Side-chain swaps in a nanobody designed against DvMF_0151

The target is the UPF0235 protein DvMF_0151 from Nitratidesulfovibrio: MGLPDSARPEWAAPAGEGQWAVLVRAVPGARKSACEGTADGRLKVRLAAPAVDNKANKALEEFVASALGMRRNRVRLVSGHTSRLKKLIVESDVEPSWGLLGTCGK

The starting nanobody, numbered sequentially along its chain, is: EVQLLESGGGEVQPGGSLRLSCAASGFTLSTSSVSWYRQAPGKQREWVSVIFRSGFTDYAESVKGRFTISRDNAKNTLYLQMSSLRAEDTAVYYCAKEKRRGGTYTGTTGYYWGQGTLVTVKP

Folding the sequences together gives this model.
């Protein structure tokens, strides 16, 4: 028997009471938002939003919250507002089902 | 049985350095999340730092640039290198591991804790 395949992804970790950090590499300007797996220790997310101002940042929060089945206010961008290398905080008393971010945007 | 054993605490002058260790047993450190927390007298336990499976690290704002988390997978041990210590860093330092995936994690609930190691930064 092997170990379960459900190991926590490289890009997720606990970050305090009811909080989970998610490291993202964002690629704005896509036709459709989608998750593209792990790249360099980060969740790669293509966003159907322009690279300027806060539109891509808001789109990222909403897309990830929707993919995890959470209310939009449970996902907050906390670092990387002007960078493609971003950190999100997911607020949940239960560890999120990270596998849902492997299929987001299909 | 999951065990976490912190060590390396002590008294230090302001501006000094200490290296804390957290020896883990009963699970493999590199496939689990183990974090540093601290609790100052009269305060709630607060998160300090984490190392991701990827090797990326993250820190509370109050310790960024002064503390460095690392791990030695061969020894199954987590470290916290603390430098430029200040009086407000005085606390009992804990490492913590979540009891299971999908559980509830509020306050201190849902974690295995070590007994802690005291760091005192003299005034």
């Amino acid at each position: 028997m092997g170990l379960p395949d459900s190991a926590r992804p490289e890009w997720a970790a606990p970050a305090g009471e009811g909080q989970w950090a998610v490291l993202v590499r964002a690629v704005p300007g896509a036709r459709k938002s989608a998750c593209e797996g792990t790249a360099d220790g980060r969740l790669k997310v293509r966003l159907a939003a322009p690279a300027v101002d806060n539109k891509a940042n808001k789109a990222l929060e909403e897309f990830v919250a929707s993919a995890l089945g959470m209310r939009r206010n449970r996902v907050r961008l906390v670092s990387g507002h002007t960078s493609r290398l971003k950190k999100l905080i997911v607020e949940s008393d239960v560890e999120p089902s990270w596998g849902l971010l492997g299929t987001c945007g299909k | 049985e999951v065990q976490l054993l912190e060590s390396g605490g002590g008294e230090v002058q302001p501006g000094g350095s200490l290296r804390l260790s957290c020896a883990a047993s009963g699970f493999t450190l590199s496939t689990s999340s183990v974090s540093w927390y601290r609790q100052a007298p009269g305060k709630q336990r607060e998160w300090v730092s984490v190392i991701f499976r990827s090797g990326f690290t993250d820190y509370a704002e109050s310790v960024k640039g002064r503390f460095t988390i690392s791990r030695d997978n061969a020894k199954n041990t987590l470290y916290l290198q603390m430098s430029s210590l200040r009086a407000e860093d005085t606390a009992v330092y804990y490492c913590a591991k979540e009891k299971r995936r999908g559980g509830t994690y509020t306050g201190t609930t849902g974690y295995y804790w070590g007994q802690g190691t005291l760091v005192t930064v003299k005034p």

Every structure and binding outcome here is a computer prediction, not a measurement.

The first design gives the binder phenylalanine in place of Asp58, proline in place of Gly102, tyrosine in place of Thr104 and glutamate in place of Thr108. Asp58, in CDR2, forms a salt bridge with target Lys87, while among the CDR3 residues only Thr104 grazes the target, at Val94. Predicted binding is essentially unchanged, so the starting nanobody remains the running best.

In a shifted pose, Phe58 packs against target Ala21, Val78, Lys87 and Ile89, and Tyr104 against target Val94. The backbone of binder Thr57 gains a hydrogen bond to target Lys87, but binder Ser33 loses one to target Arg8, and binder Phe56 leaves target Gly41. Gains and losses may cancel.

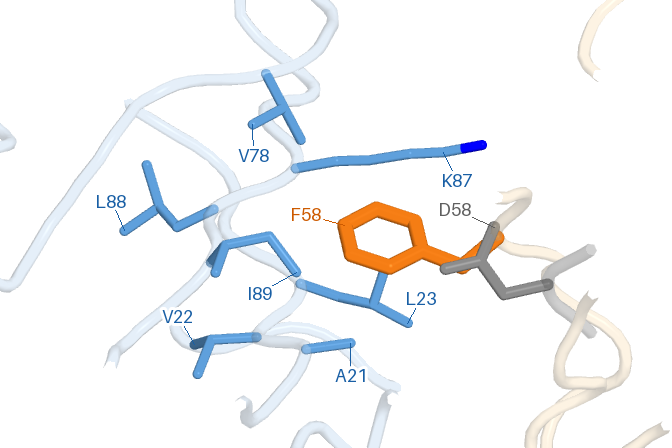
Phenylalanine (orange) in place of binder Asp58 (gray), with target residues including Ala21, Val78, Lys87 and Ile89 in blue. In every panel, a dashed line is a polar contact in that particular model; the text counts only contacts that most of the models share.

The second design pairs phenylalanine in place of Asp58 with valine in place of Thr109, a CDR3 residue with no stable contact. The salt bridge to target Lys87 is again removed. The pair is predicted to boost binding, and both swaps enter the running best.

The pose shifts, with the same changes at binder Ser33, Phe56 and Thr57. Phe58 covers target Ala21, Val78, Lys87, Leu88 and Ile89, while Val109 meets target Pro14 and Trp20. Both swaps probably bury nonpolar surface, which includes the lysine's hydrocarbon stem, though neither is tested alone.

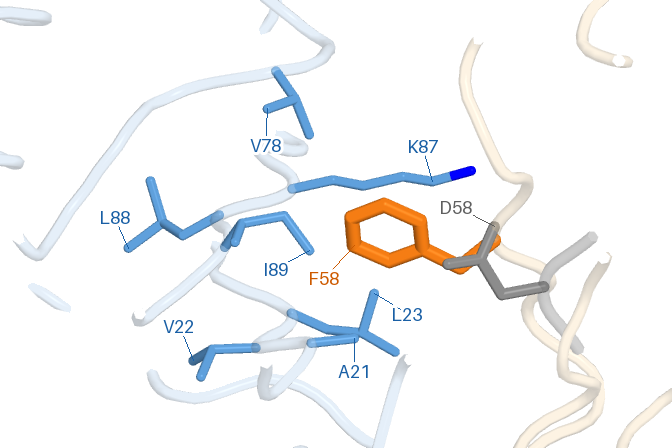
Phenylalanine in place of binder Asp58, beside target Ala21, Val78, Lys87, Leu88 and Ile89.

Next come glutamate in place of Val50 in CDR2 and methionine in place of Tyr111 in CDR3. The old residues only brush target Ala13 and Pro14, respectively. The calculation strongly disfavors this design. The nanobody docks differently, with Glu50 forming salt bridges to target Arg71 and Arg74 and a hydrogen bond to target Asn73, while Met111 finds no lasting partner. A charge may be poorly tolerated at the original nonpolar site.

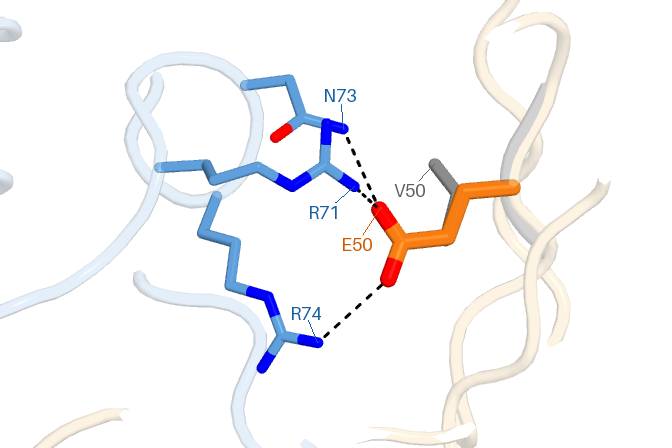
Glutamate in place of binder Val50, with the old binder overlaid on the new pose near target Arg71, Asn73 and Arg74.

The fourth design has tyrosine in place of Ser33, glutamine in place of Phe52, tryptophan in place of Phe56 and leucine in place of Val109. In CDR2, Phe52 lies against target Trp11, Ala12, Ala13, Ala21 and Leu23, and Phe56 against target Leu23 and Arg42. Ser33 in CDR1 grazes target Ala13, and Val109 covers target Pro14 and Trp20. Predicted binding is greatly reduced, and no reliable pose emerges. Polar glutamine probably suits Phe52's hydrophobic surroundings poorly, although the three enlarged side chains could also crowd the interface.

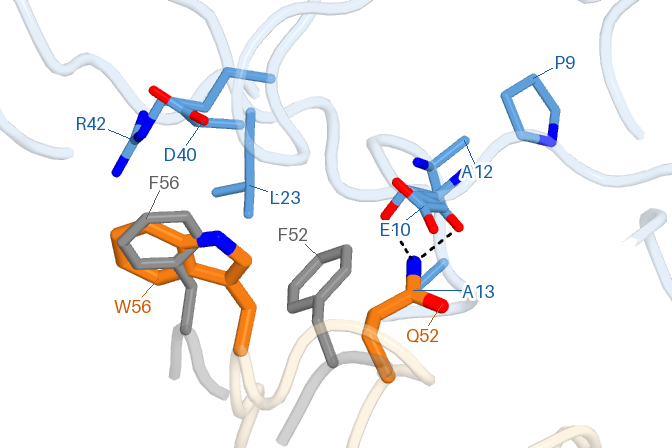
Glutamine in place of binder Phe52 and tryptophan in place of Phe56, with target Ala12, Ala13, Leu23 and Arg42.

The fifth design puts glycine in place of Ser32, methionine in place of Phe52, serine in place of Arg53 and proline in place of Phe58. Ser32 in CDR1 has no steady contact, Arg53 in CDR2 rests on target Glu10, and both phenylalanines meet the nonpolar surface around target Ala21. The combination is computed to be highly unfavorable. The model cannot place the binder confidently, perhaps because two packing rings are gone and proline distorts the neighboring backbone.

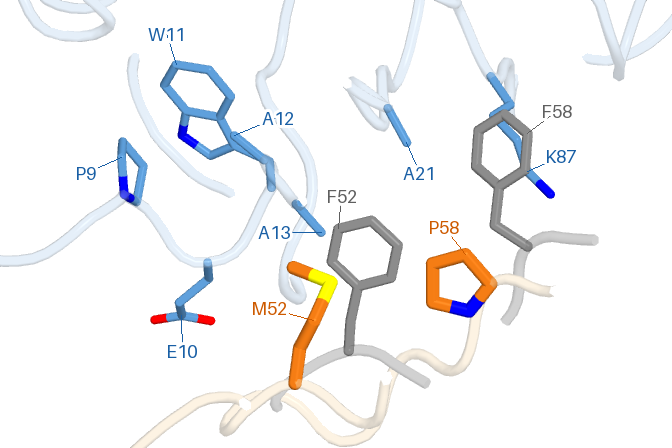
Methionine in place of binder Phe52 and proline in place of Phe58, with target Trp11, Ala13, Ala21 and Lys87.

Another design uses asparagine in place of Phe58 and tyrosine in place of Glu98. Phe58 lies across the target strands bearing Ala21, Val78 and Ile89, and Glu98 in CDR3 forms a salt bridge with target Arg8. These swaps are predicted to diminish binding sharply, leaving no dependable pose. A hydrophobic contact and a charge pair are removed together, so either could be responsible.

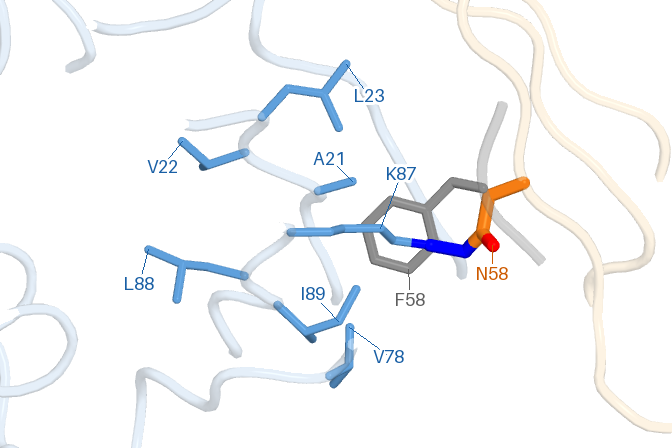
Asparagine in place of binder Phe58, near target Ala21, Val78 and Ile89.

The seventh design carries leucine in place of Ser32, serine in place of Phe58, glycine in place of Lys97 and phenylalanine in place of Tyr111. Phe58 covers the target strands and Tyr111 skims target Pro14, while Ser32 and CDR3's Lys97 lack steady contacts. Predicted binding is much reduced, and the docking is uncertain. Serine is probably too small and polar to replace the ring, and glycine may loosen the base of CDR3.

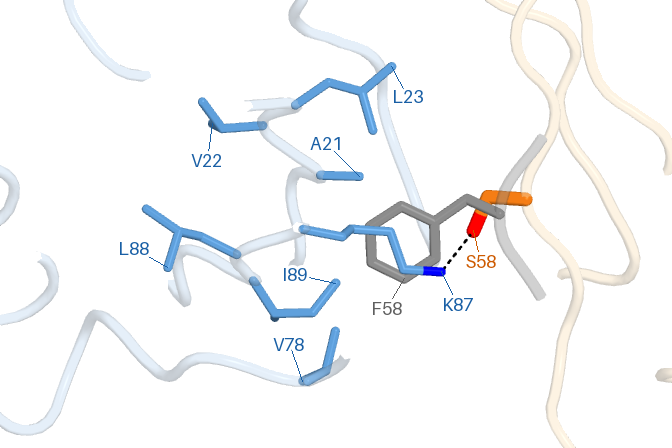
Serine in place of binder Phe58, with target Ala21, Val78 and Lys87.

Serine in place of Phe58 now appears with lysine in place of Thr31, proline in place of Arg100 and tyrosine in place of Thr108. Apart from Phe58 on the strands, only Arg100 in CDR3 reaches the target, lightly, at Pro4 and Asp5. The design is heavily disfavored by the calculation. Without a trustworthy pose, the missing ring is the likeliest suspect, though proline could also reshape CDR3.

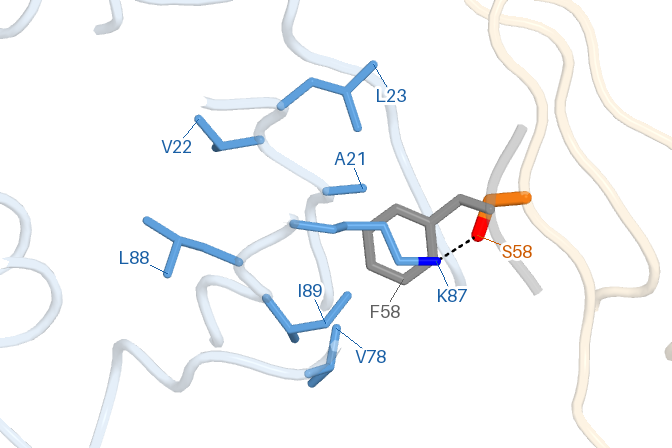
Serine in place of binder Phe58, beside target Lys87, Leu88 and Ile89.

The ninth design has proline in place of Ser32, isoleucine in place of Phe52, valine in place of Thr57 and lysine in place of Arg101. Ser32 has no regular partner, Phe52 covers the patch around target Ala13, Thr57 bonds through its backbone to target Lys87, and Arg101 in CDR3 brushes target Asp5. Together the swaps are computed to be very unfavorable, with no reliable pose. Branched isoleucine may be unable to mimic a flat ring despite being hydrophobic, but the other swaps cloud that reading.

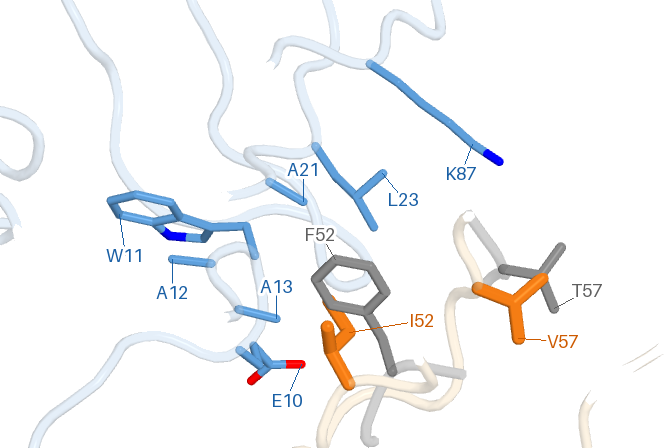
Isoleucine in place of binder Phe52 and valine in place of Thr57, with target Trp11, Ala13, Leu23 and Lys87.

The tenth design brings glutamate in place of Ser54, tryptophan in place of Glu98, asparagine in place of Thr104 and leucine in place of Tyr105. Ser54 in CDR2 grazes target Leu23 and Gly41. In CDR3, Glu98 pairs with target Arg8, Thr104 has no stable contact, and Tyr105 skims the target around Val94 to Gly99. Predicted binding is severely reduced, and the binder's position is unresolved. Losing the salt bridge is one plausible cause, as with tyrosine at position 98.

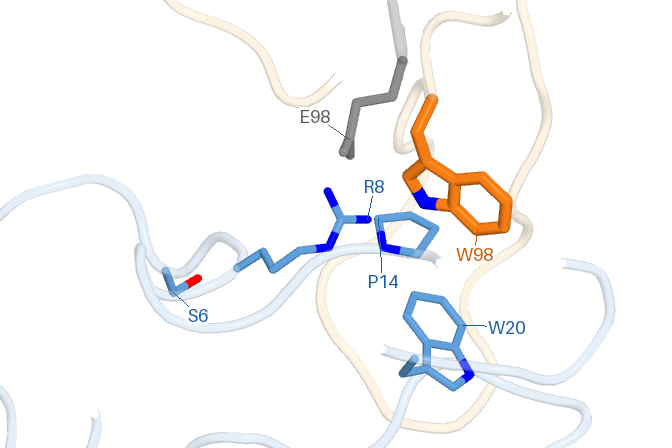
Tryptophan in place of binder Glu98, near target Ser6, Arg8, Pro14 and Trp20.

Two aromatic swaps follow: tryptophan in place of Phe58, which sits on the target strands, and phenylalanine in place of Tyr105, which lightly meets the stretch around target Pro96. They are predicted to diminish binding greatly. Trp58 keeps the old partners and adds target Leu23, while Phe105 just reaches target Ser97. Binder Ser33 regains its hydrogen bond to target Arg8, but Thr57 loses its bond to target Lys87 and Val109 leaves target Pro14. The larger ring may disturb the fit elsewhere, though the lost tyrosine hydroxyl could also matter.

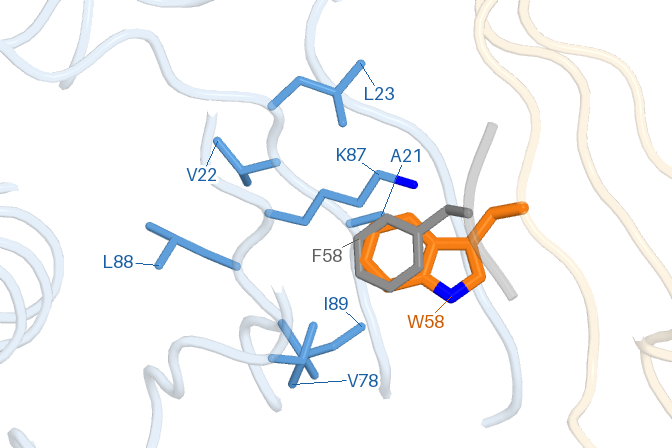
Tryptophan in place of binder Phe58, with target Ala21, Leu23, Val78 and Lys87.

The twelfth design combines serine in place of Phe58, on the target strands, with glutamate in place of Gly110, a CDR3 residue without steady contacts. The calculation strongly disfavors the pair. Ser58 hydrogen-bonds to target Lys87, and Glu110 finds no partner. Binder Thr31, Ser54 and Phe56 gain packing against target Pro4, Glu10 and Gly41, respectively. These additions apparently cannot replace the ring's nonpolar coverage, although losing a flexible glycine may also cost something.

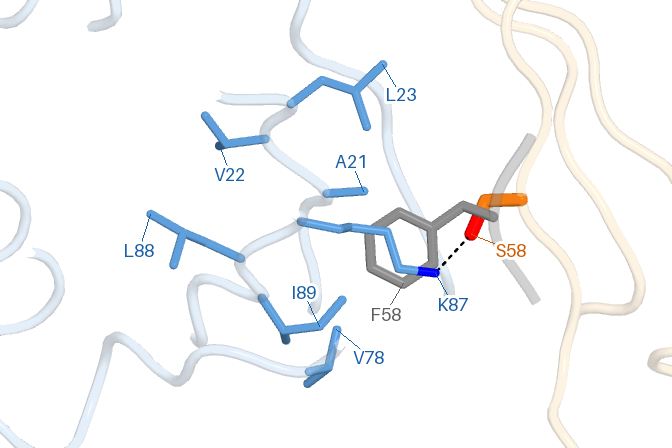
Serine in place of binder Phe58, near target Val78, Lys87 and Ile89.

The next design puts alanine in place of Ser32, proline in place of Gly102, tyrosine in place of Thr104 and arginine in place of Thr108. None of these CDR1 and CDR3 residues steadily touches the target. Predicted binding is improved, and all four swaps join the running best. The new residues make no steady contacts either, so direct contacts do not explain the gain. Proline might stiffen CDR3 helpfully, but Pro102 and Tyr104 also appear in the first design, which shows no net benefit.

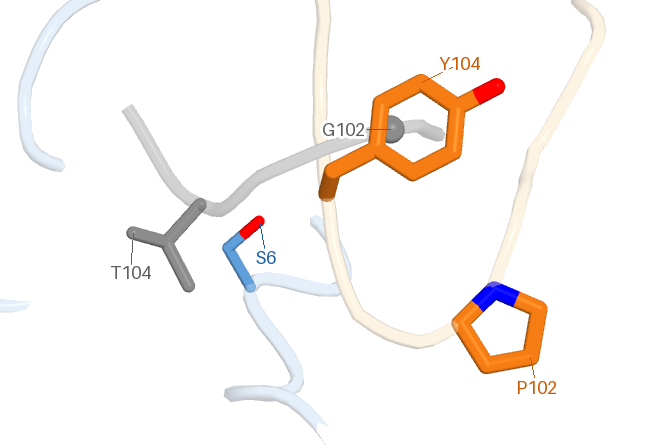
Proline in place of binder Gly102 and tyrosine in place of Thr104, with the old binder overlaid on the new pose near target Ser6.

The fourteenth design has serine in place of Ala32, serine in place of Phe58, threonine in place of Arg108 and asparagine in place of Val109. Ala32 and Arg108 lack stable contacts, Phe58's patch now includes target Leu23, and Val109 rests on target Pro14 and Trp20. This set is computed to be deeply unfavorable. No credible pose remains, plausibly because two hydrophobic contact residues turn polar at once.

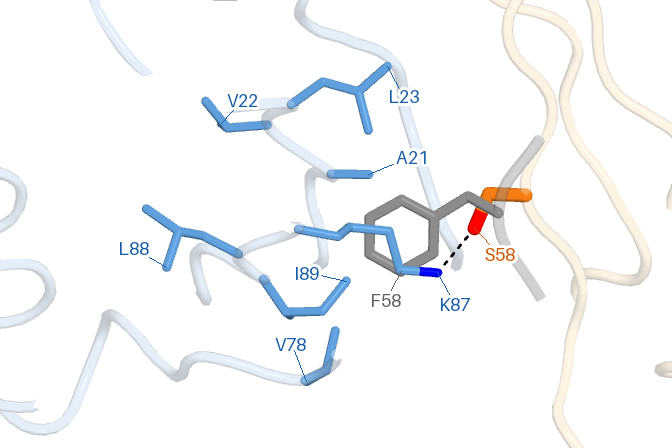
Serine in place of binder Phe58, beside target Ala21, Leu23 and Ile89.

A design confined to CDR3 uses aspartate in place of Glu98, glutamine in place of Arg100, tryptophan in place of Tyr105 and tyrosine in place of Arg108. In the running best, Glu98 pairs with target Arg8 and touches target Pro14, Arg100 lies near that same like-charged arginine, Tyr105 leans on target Ala7, and Arg108 has no partner. Predicted binding is sharply reduced.

Asp98 keeps the glutamate's contacts, Gln100 brushes target Ala7 and Arg8, Trp105 settles on target Pro9 and Trp98, and Tyr108 stays unengaged. However, the pose shifts and Val109 loses target Pro14 and Trp20, which may outweigh any relief of charge repulsion.

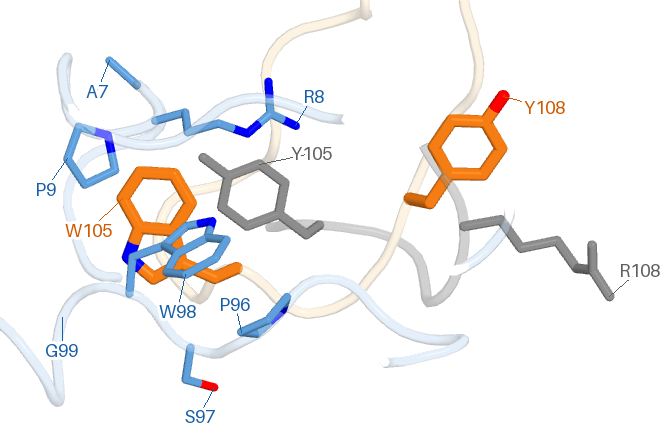
Tryptophan in place of binder Tyr105 and tyrosine in place of Arg108, with the old binder overlaid on the new pose near target Ala7, Pro9 and Trp98.

The sixteenth design has aspartate in place of Phe58, tryptophan in place of Arg100, methionine in place of Gly103 and histidine in place of Tyr105. Phe58 covers the target strands, while the CDR3 residues lie near target Arg8, graze target Leu3 and rest on target Ala7, respectively. The swaps are predicted to diminish binding severely, and no pose is dependable. Losing the ring probably hurts, but the starting nanobody docks with Asp58, so the CDR3 swaps may contribute.

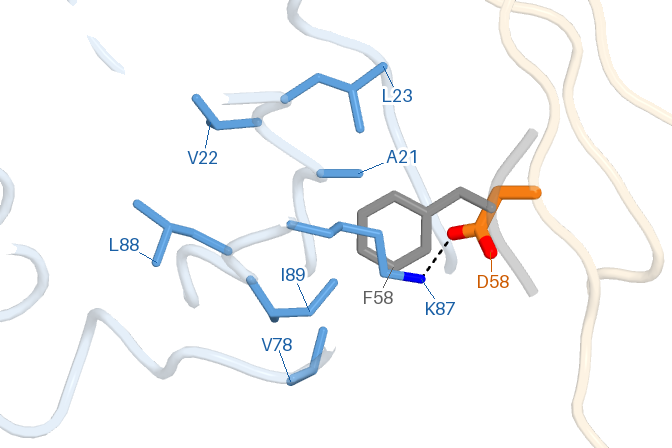
Aspartate in place of binder Phe58, with target Ala21, Val78, Lys87 and Ile89.

The best design overall is the thirteenth, carrying Ala32, Phe58, Pro102, Tyr104, Arg108 and Val109. Its predicted binding is greatly improved over the start, and its interface is modelled with moderate confidence. Its sequence is: EVQLLESGGGEVQPGGSLRLSCAASGFTLSTASVSWYRQAPGKQREWVSVIFRSGFTFYAESVKGRFTISRDNAKNTLYLQMSSLRAEDTAVYYCAKEKRRPGYYTGRVGYYWGQGTLVTVKP

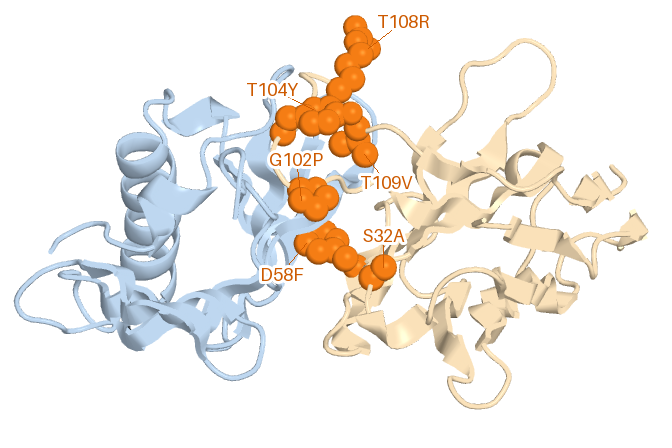
The whole final complex, with the target pale blue, the binder pale orange and side chains that differ from the start as orange spheres.

Against this target, the predictions favor an aromatic CDR2 lying on nonpolar strands. Binder Phe52 covers target Trp11 to Ala13, Ala21 and Leu23, Phe56 meets target Leu23 and Arg42, and Phe58 spans target Ala21, Leu23, Val78 and Lys87 to Ile89, beside the backbone hydrogen bond from binder Thr57 to target Lys87. In CDR3, they favor an acid at position 98 for target Arg8 and a compact hydrophobic residue at 109 for target Pro14 and Trp20. The framework adds Trp47 against target Ala15 and Gly16, and Lys64 bonded to the backbone of target Val78.

The calculation disfavors every design that replaces binder Phe52, Phe58, Glu98 or Val109, even conservatively, as well as the one with a charge at position 50. Because the swaps always come in groups, these individual preferences remain inferences. The pattern favors keeping the CDR2 and CDR3 packing intact together, and avoiding extra bulk or new polar bonds that come at the expense of either.